Substitutions in a nanobody against a Roseibacillus phosphatase family protein

A proline on a loop, two residues away from a glutamate, marked the site that this nanobody covered on its target, a histidine phosphatase family protein from Roseibacillus. Nonpolar strand residues and other acidic loops lay nearby. All the structures and binding effects described here came from computation, not from measurement.

Target sequence: MELFLVRHGKAEDIAPDRTDAGRRLTSKGWKQARAVGRLLVELGHSPDLVLSSPRERARETAAGILHAAALPEQPVVQEWLDFHLHPETVMAELAALPAELERVVLVGHEPSFSALVNWLLGAEAGYCEMKKAALAHFQLAPPSRQGALLKMLVPPRVLIG

Starting nanobody: QVQLQESGGGLVQAGGSLRLSCAASEHWDILRSMGWFRQAPGKEREFVAAIRLFDDSIYYADSVKGRFTISRDNAKRTQYLQMSSLKPEDTAVYYCAANFLRRYDPNSTNNLYWGQGTQVTVSS

A model of the two together, with the target as the first chain:
């Protein structure tokens, strides 16, 4: 499995409904999401599946990735990608996916995504930084901590400056 | 692994109707398509109908067009085949099928997930 962890793009400080869950991407956040999608296609990693946390900014980031990859579906929302993400839960969910789904994108949040990266590397906390729209790529053979190989970590400024 | 639970098969007279159901145990939200195949005694398994779940595109075999209708209920994680104007040649075991890949190919059964099958018998 090729796993891609994407922190949601830049979001507005205040949602139209004044909830954290309803905070939307800025125009920069949308540019970041599309740049991630274009990078995945250029690298030959067009996604088989894009999963998102239920937060609007994550769903919009996932939609931007799909759109830039010319993929017609909507993002699939997964509650286990929301705040308080547990790395063991993520691996169990990925291991339960149909094996033919080879390229899987997860859109989520900090600090949980940097914690997940450190956990996959067998490291303590504090060895990874994931800025908004940052991309981490792991090869999982199989979907497990022991099967994880970090392929790249790309900051957003590499994609759009 | 996803499990597909079929129901609604049985014995019916020619001209009658049946409704088949297929429920998916998991992964409903990531399914690309669901559908039906059938296998009569001594014949190869053949395509009947499919629905693409993200845009509701529907496909029928020529032999069932105008008589069969495929649909879905997302809340019940179930797809349905409404069979009408049944003929003795519709007699077969009907298999629910599910696919997680974007490409639909009615001539390929690779990477399809299958139910156990439900018997439909149409008496003359």
């Amino acid at each position: 499995m090729e796993l891609f962890l994407v922190r949601h793009g830049k979001a507005e400080d205040i949602a139209p409904d004044r909830t954290d869950a309803g905070r939307r991407l800025t125009s920069k956040g949308w540019k970041q999401a599309r740049a991630v999608g274009r990078l995945l296609v250029e690298l030959g990693h067009s996604p088989d599946l894009v999963l998102s946390s239920p937060r609007e900014r994550a769903r919009e980031t996932a939609a931007g990735i799909l759109h830039a990859a010319a993929l017609p579906e909507q993002p699939v929302v997964q509650e286990w990608l929301d705040f308080h993400l547990h790395p063991e839960t993520v691996m169990a969910e990925l291991a339960a996916l149909p094996a033919e789904l080879e390229r899987v994108v997860l859109v989520g949040h900090e600090p949980s995504f940097s914690a997940l990266v450190n956990w996959l590397l067998g490291a303590e906390a504090g060895y990874c930084e994931m800025k908004k729209a940052a991309l981490a790529h792991f090869q999982l053979a199989p979907p497990s901590r022991q099967g994880a190989l970090l392929k790249m970590l790309v900051p957003p400024r590499v994609l759009i400056g | 692994q996803v499990q597909l639970q079929e129901s609604g098969g049985g014995l019916v007279q020619a001209g009658g109707s049946l409704r088949l159901s297929c429920a998916a145990s998991e992964h409903w939200d990531i399914l690309r398509s669901m559908g039906w195949f059938r296998q009569a005694p001594g014949k190869e398994r053949e395509f009947v109908a499919a629905i693409r779940l993200f845009d509701d595109s529907i496909y029928y075999a020529d032999s069932v067009k105008g008589r069969f209708t495929i649909s879905r209920d997302n809340a019940k994680r179930t797809q349905y085949l409404q069979m009408s104007s049944l003929k003795p040649e519709d007699t077969a075991v009907y298999y629910c099928a599910a696919n997680f890949l974007r490409r639909y190919d009615p001539n390929s059964t690779n990477n399809l997930y299958w139910g156990q099958g439900t018997q439909v018998t149409v008496s003359s």

Residues are numbered sequentially along each chain, not by an antibody scheme. Both chains began with an L101, so that name needs particular care.

In the starting model, the proline, target P98, lay against binder H27 of CDR1 and F100 of CDR3. H27 also hydrogen-bonded to the backbone of target A96, while binder I30 rested on the strand residue L49 and on V76. Binder R32 and R102 both reached the backbone around target D48 and formed salt bridges with E73. In CDR2, F54 covered target P72 and E73. Binder L101 and Y113 met target E100. Each trial was built on the running best and compared with it.

In the first trial, editing the binder by H27V+R32S+L101T+R102F was predicted to make it bind far less strongly. The variant could not be placed reliably on the target. Valine could not repeat the side-chain hydrogen bond from H27 to target A96, and both arginines that had paired with E73 were gone. With so much changed together, no single substitution could be blamed.

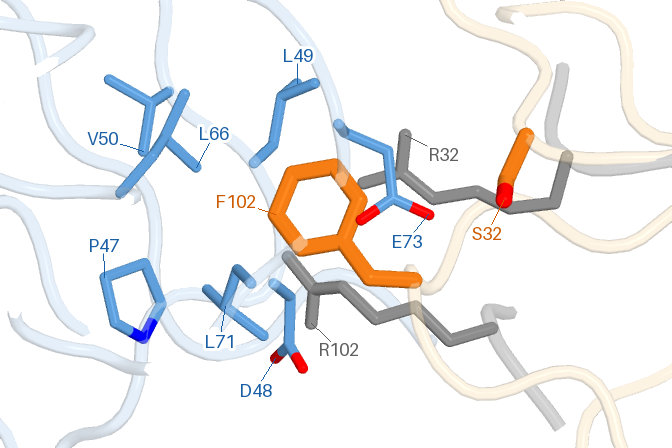
R102F and R32S near target P47, D48, L49, L71 and E73, with old side chains in gray, new ones in orange and target residues in blue. Here and below, any dashes link polar atoms that lie close in one sampled model; the discussion ignores those that don't recur across predictions.

As a result of N107T+N110D, in the second trial, predicted affinity rose. Neither CDR3 position touched the target consistently, before or after, so the contacts did not explain the gain. An effect on the shape of the loop was one possibility. Both substitutions were carried forward.

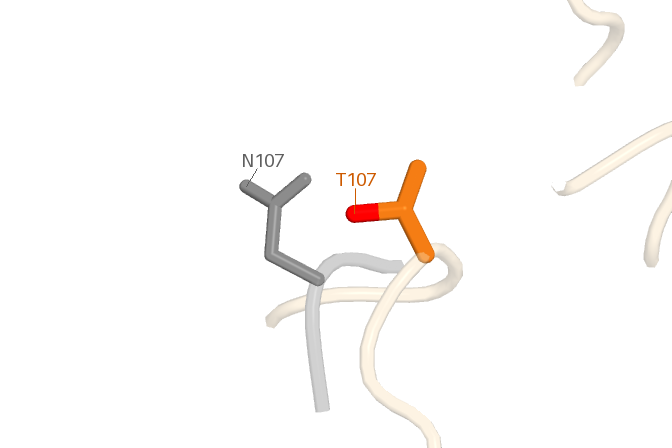
N107T, with the old binder laid onto the new pose and no target residue close enough to draw.

After H27F+I30F, the third trial, the binder was modelled as holding the target far more loosely than the running best did. No trustworthy pose emerged. H27 had bonded to target A96, and I30 had nestled against L49, V76 and P98. Phenylalanine has no polar group for the first job and may have been too bulky for the second, so a nonpolar patch did not simply reward larger nonpolar side chains.

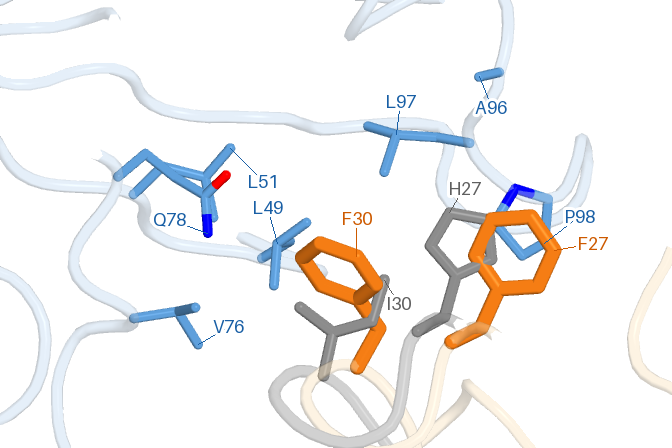
I30F and H27F beside target L49, V76, A96 and P98.

With F100S, in the fourth trial, the binder was expected to bind far less strongly. Its position on the target became uncertain. The CDR3 phenylalanine had lain against target P98, and aromatic faces pair well with proline rings. Serine is small and polar, and since it was the only change, this nonpolar contact appeared to be a main support of the interface.

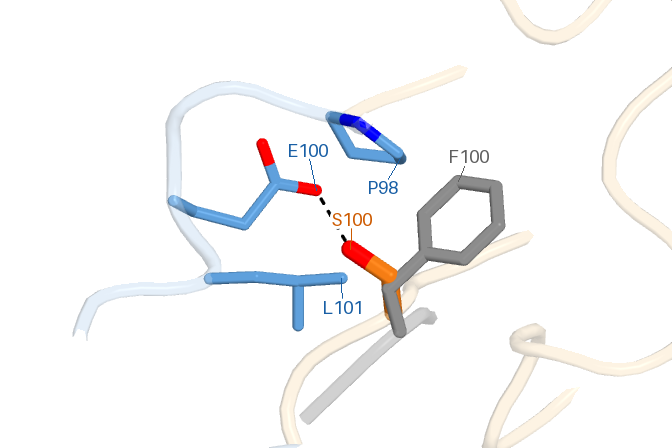
F100S with target P98, E100 and L101.

The fifth trial, I30L+R32P+F100Y+L101Y, resulted in a large loss of computed affinity. The model gave no dependable complex. Leucine and tyrosine looked like mild replacements for I30 and F100, but they came with a proline that removed the hydrogen bond from position 32 to target D48, and with a bulky ring where binder L101 had met E100. The mild changes could not be judged separately.

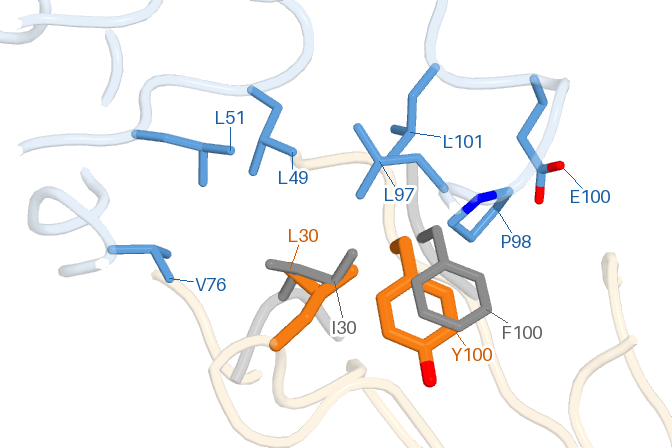
I30L and F100Y laid onto the earlier design's pose, near target L49, V76, P98 and L101.

After D29M+F100K+L101N+R102V, in the sixth trial, the predicted hold was far looser than that of the running best. Again the binding arrangement was unresolved. D29 had only grazed target V76, but the three CDR3 residues had spanned the site from P98 and E100 to P47 and E73. Losing the ring at position 100 may have been enough by itself, given the fourth trial.

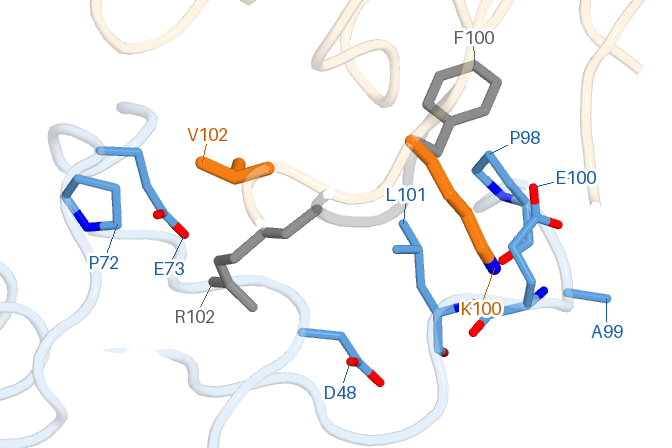
R102V and F100K laid onto the earlier design's pose, near target D48, E73, P98 and E100.

Edited by R32K, in the seventh trial, the binder was predicted to bind more strongly. Lysine kept the hydrogen bond to the backbone of target D48, although the salt bridge with E73 dropped out of the model. The contacts alone therefore did not account for the improvement. Lysine's compact charged tip may have fitted beside that backbone more easily than arginine's broad, flat one. R32K joined the running best.

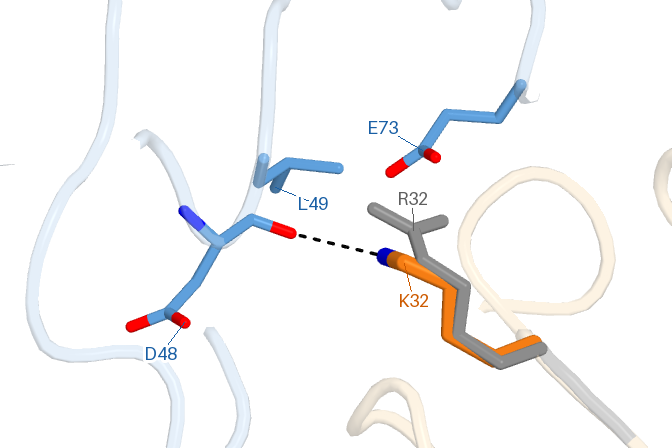
R32K next to target D48, L49 and E73.

As a result of R102N+Y113R, the eighth trial, modelled affinity was neither gained nor lost to any clear degree. Asparagine lost the bond to the backbone of target P47, stayed against L71 and replaced the salt bridge to E73 with a hydrogen bond. At the far end of CDR3, R113 formed a salt bridge with target E100, where tyrosine had offered a hydrogen bond and nonpolar contact. A loss and a gain may have cancelled, or both may have been small. The running best stayed as it was.

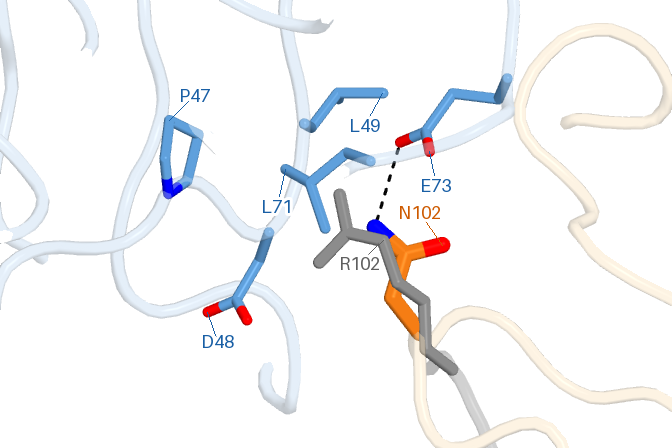
R102N among target P47, D48, L71 and E73.

After F100K alone, in the ninth trial, the binder was expected to hold on far more loosely than the running best. It had no credible placement. F100 had been touching target P98 and L101, and a positive charge did not make up for the ring, even with target E100 close by. Like serine, lysine probably lacked the broad nonpolar surface that this spot needed.

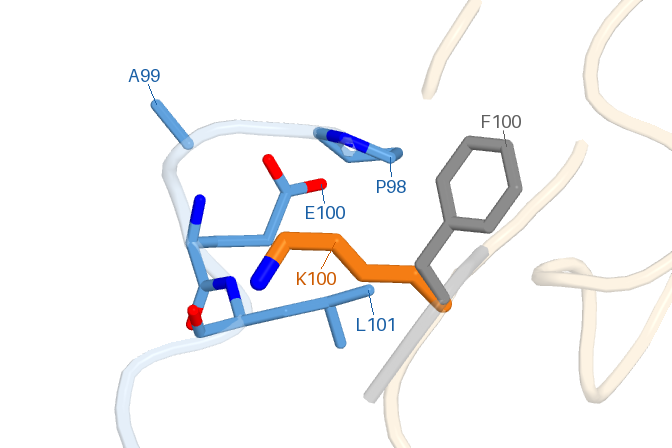
F100K laid onto the earlier design's pose, with target P98, A99, E100 and L101.

With R102F+Y113K, in the tenth trial, the binder was predicted to bind about as strongly as before. F102 gave up the arginine's contacts with target P47, L71 and E73 and leaned on P72 instead, while K113 paired with E100. Binder K32 took up a salt bridge with E73, and binder L101 reached D48. Position 102 could thus change considerably, at least when a positive residue arrived at 113. The pair was not kept.

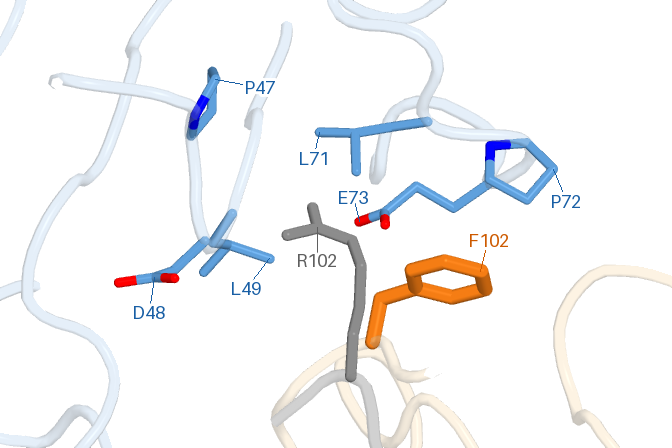
R102F near target P47, L71, P72 and E73.

The eleventh trial, K32R+N111Y, brought a steep fall in computed affinity. This happened although R32 kept the bond to target D48 and regained E73, and further contacts appeared between binder H27 and target L97, binder L101 and D48, and binder L112 and E100. Y111 lost the asparagine's faint contact with target E100. The result agreed with the earlier preference for lysine at 32, though the tyrosine may have shared the blame. Added contacts were no guarantee of a better design.

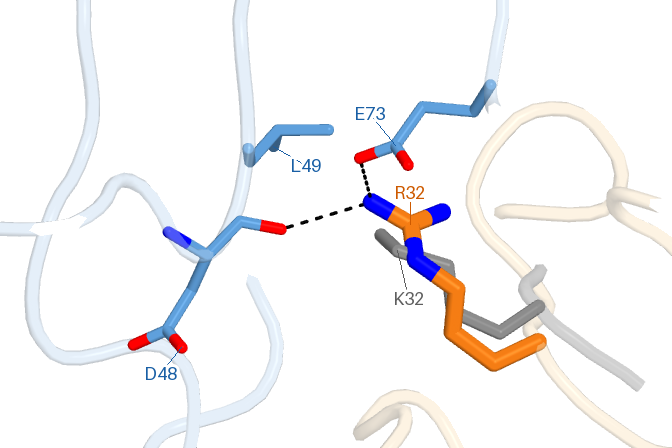
K32R beside target D48, L49 and E73.

After L31I+R103S+Y104T+Y113R, the twelfth trial, the modelled binder held the target more tightly than the running best did. Positions 31, 103 and 104 made no lasting contact with the target in either form. R113 again exchanged the tyrosine's hydrogen bond for a salt bridge with target E100, and binder L101 added a contact with D48. The charge pair was a plausible contributor, but the other substitutions could have helped by reshaping the loops. All four were carried forward.

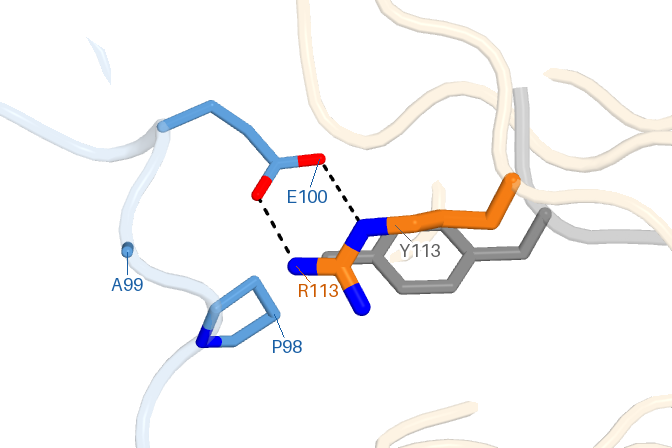
Y113R with target P98, A99 and E100.

Editing by D29E+I30N+F100I+L101V, in the thirteenth trial, was predicted to weaken binding greatly. The complex could not be modelled with any assurance. Asparagine put a polar amide where I30 had met target L49, V76 and P98. Isoleucine kept position 100 nonpolar but lacked the flat ring that now touched target P98, E100 and L101. Either change could have been costly, and the other two were not ruled out.

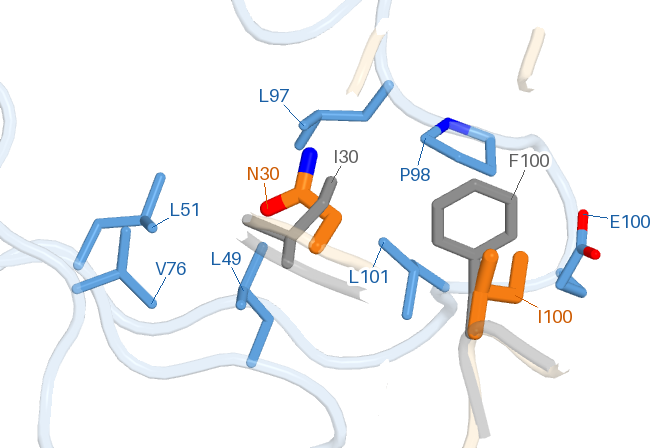
I30N and F100I laid onto the earlier design's pose, near target L49, V76, P98 and L101.

As a result of I30P, in the fourteenth trial, much predicted affinity was lost. Proline still touched target L49 but no longer reached V76 or P98. The effect spread to CDR3, where binder F100 lost target E100 and binder L101 lost D48. Isoleucine seemed to have the right shape to span this patch, and proline may also have distorted the CDR1 backbone.

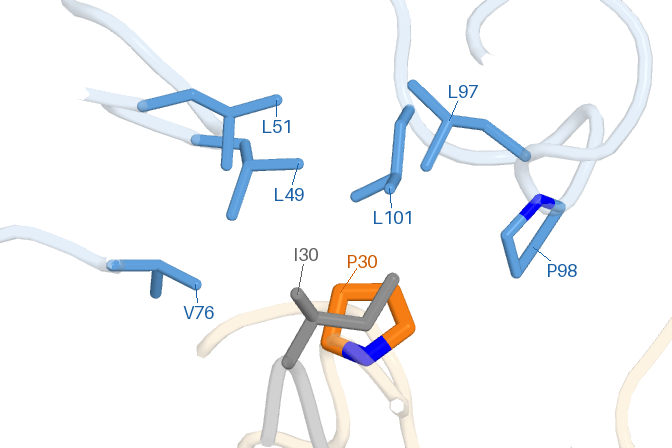
I30P with target L49, L51, V76 and P98.

After F54Y+F100Y+L101P+R102H, the fifteenth trial, the computed grip was far looser than that of the running best. No convincing pose was found. Hydroxyl groups had been added to the rings facing target P72 and P98, proline constrained CDR3, and histidine, shorter and mostly neutral, was a poor stand-in for the salt bridge to E73. Their separate effects remained unknown.

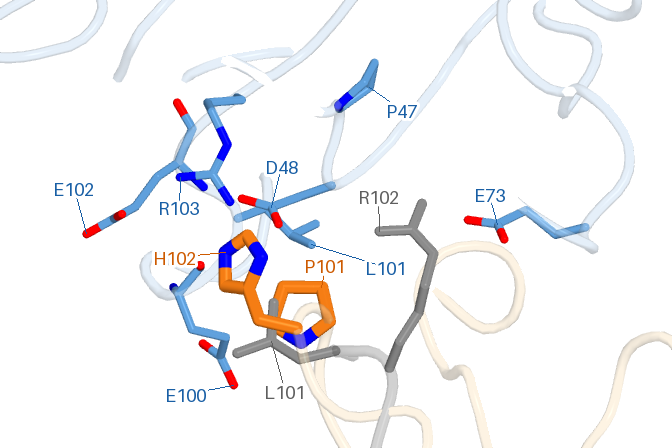
R102H and L101P laid onto the earlier design's pose, near target P47, D48, E73 and E100.

With K32R+L101V, in the sixteenth trial, the binder was expected to bind far less strongly. R32 kept the backbone bond to target D48 and formed a salt bridge with E73. The shorter V101 still touched target E100 but lost D48, which binder R102 now contacted. Returning to arginine at 32 had again accompanied a large loss, though here too it had not come alone.

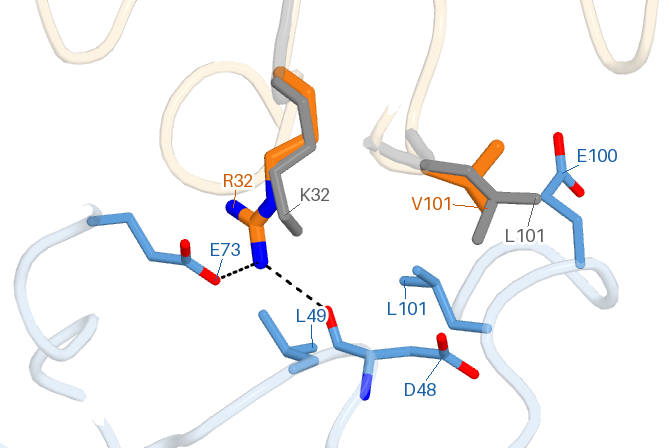
K32R and L101V near target D48, L49, E73 and E100.

The seventeenth trial, L101N, lowered predicted affinity. Asparagine stayed against target E100 but lost D48, while binder R102 settled closer against E73. Even between two acidic residues, a polar amide did worse than leucine. Leucine probably lay against the carbon portions of those residues, bridging a gap that neither asparagine nor valine spanned.

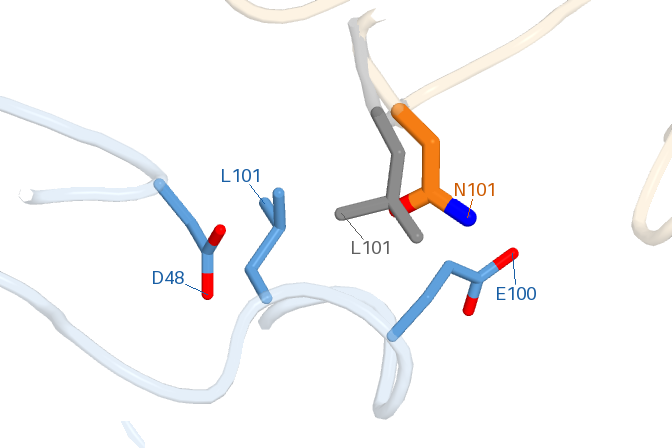
L101N with target D48, E100 and L101.

The best design overall was the one from the twelfth trial, carrying L31I+R32K+R103S+Y104T+N107T+N110D+Y113R. It was predicted to bind far more strongly than the starting nanobody, and its interface was modelled with confidence.

Final nanobody: QVQLQESGGGLVQAGGSLRLSCAASEHWDIIKSMGWFRQAPGKEREFVAAIRLFDDSIYYADSVKGRFTISRDNAKRTQYLQMSSLKPEDTAVYYCAANFLRSTDPTSTDNLRWGQGTQVTVSS

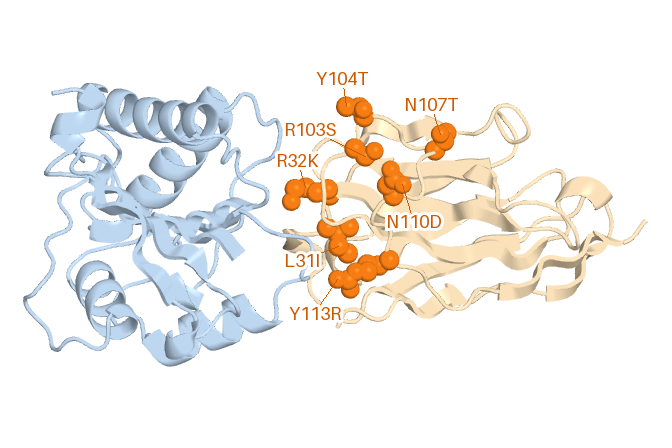
The whole final complex, with the target in pale blue, the binder in pale orange and side chains that differ from the start as orange spheres.

For this target, the predictions favored a nonpolar core built around its P98: phenylalanine at binder position 100, and isoleucine at 30 reaching across to target L49 and V76. They favored leucine at binder 101, between target D48 and E100, and lysine over arginine at 32, bonded to the D48 backbone. Binder H27, bonded to target A96, and F54, over P72 and E73, stayed in place, though neither was tested alone.

Around that core, the best model paired binder R102 with target E73 and R113 with E100. These positions looked more flexible, since asparagine or phenylalanine at 102 was tolerated alongside a positive residue at 113. Loop positions outside the contact surface also offered predicted gains. The predictions argued against serine or lysine at binder 100, proline at 30, asparagine at 101, and replacing several core residues at once.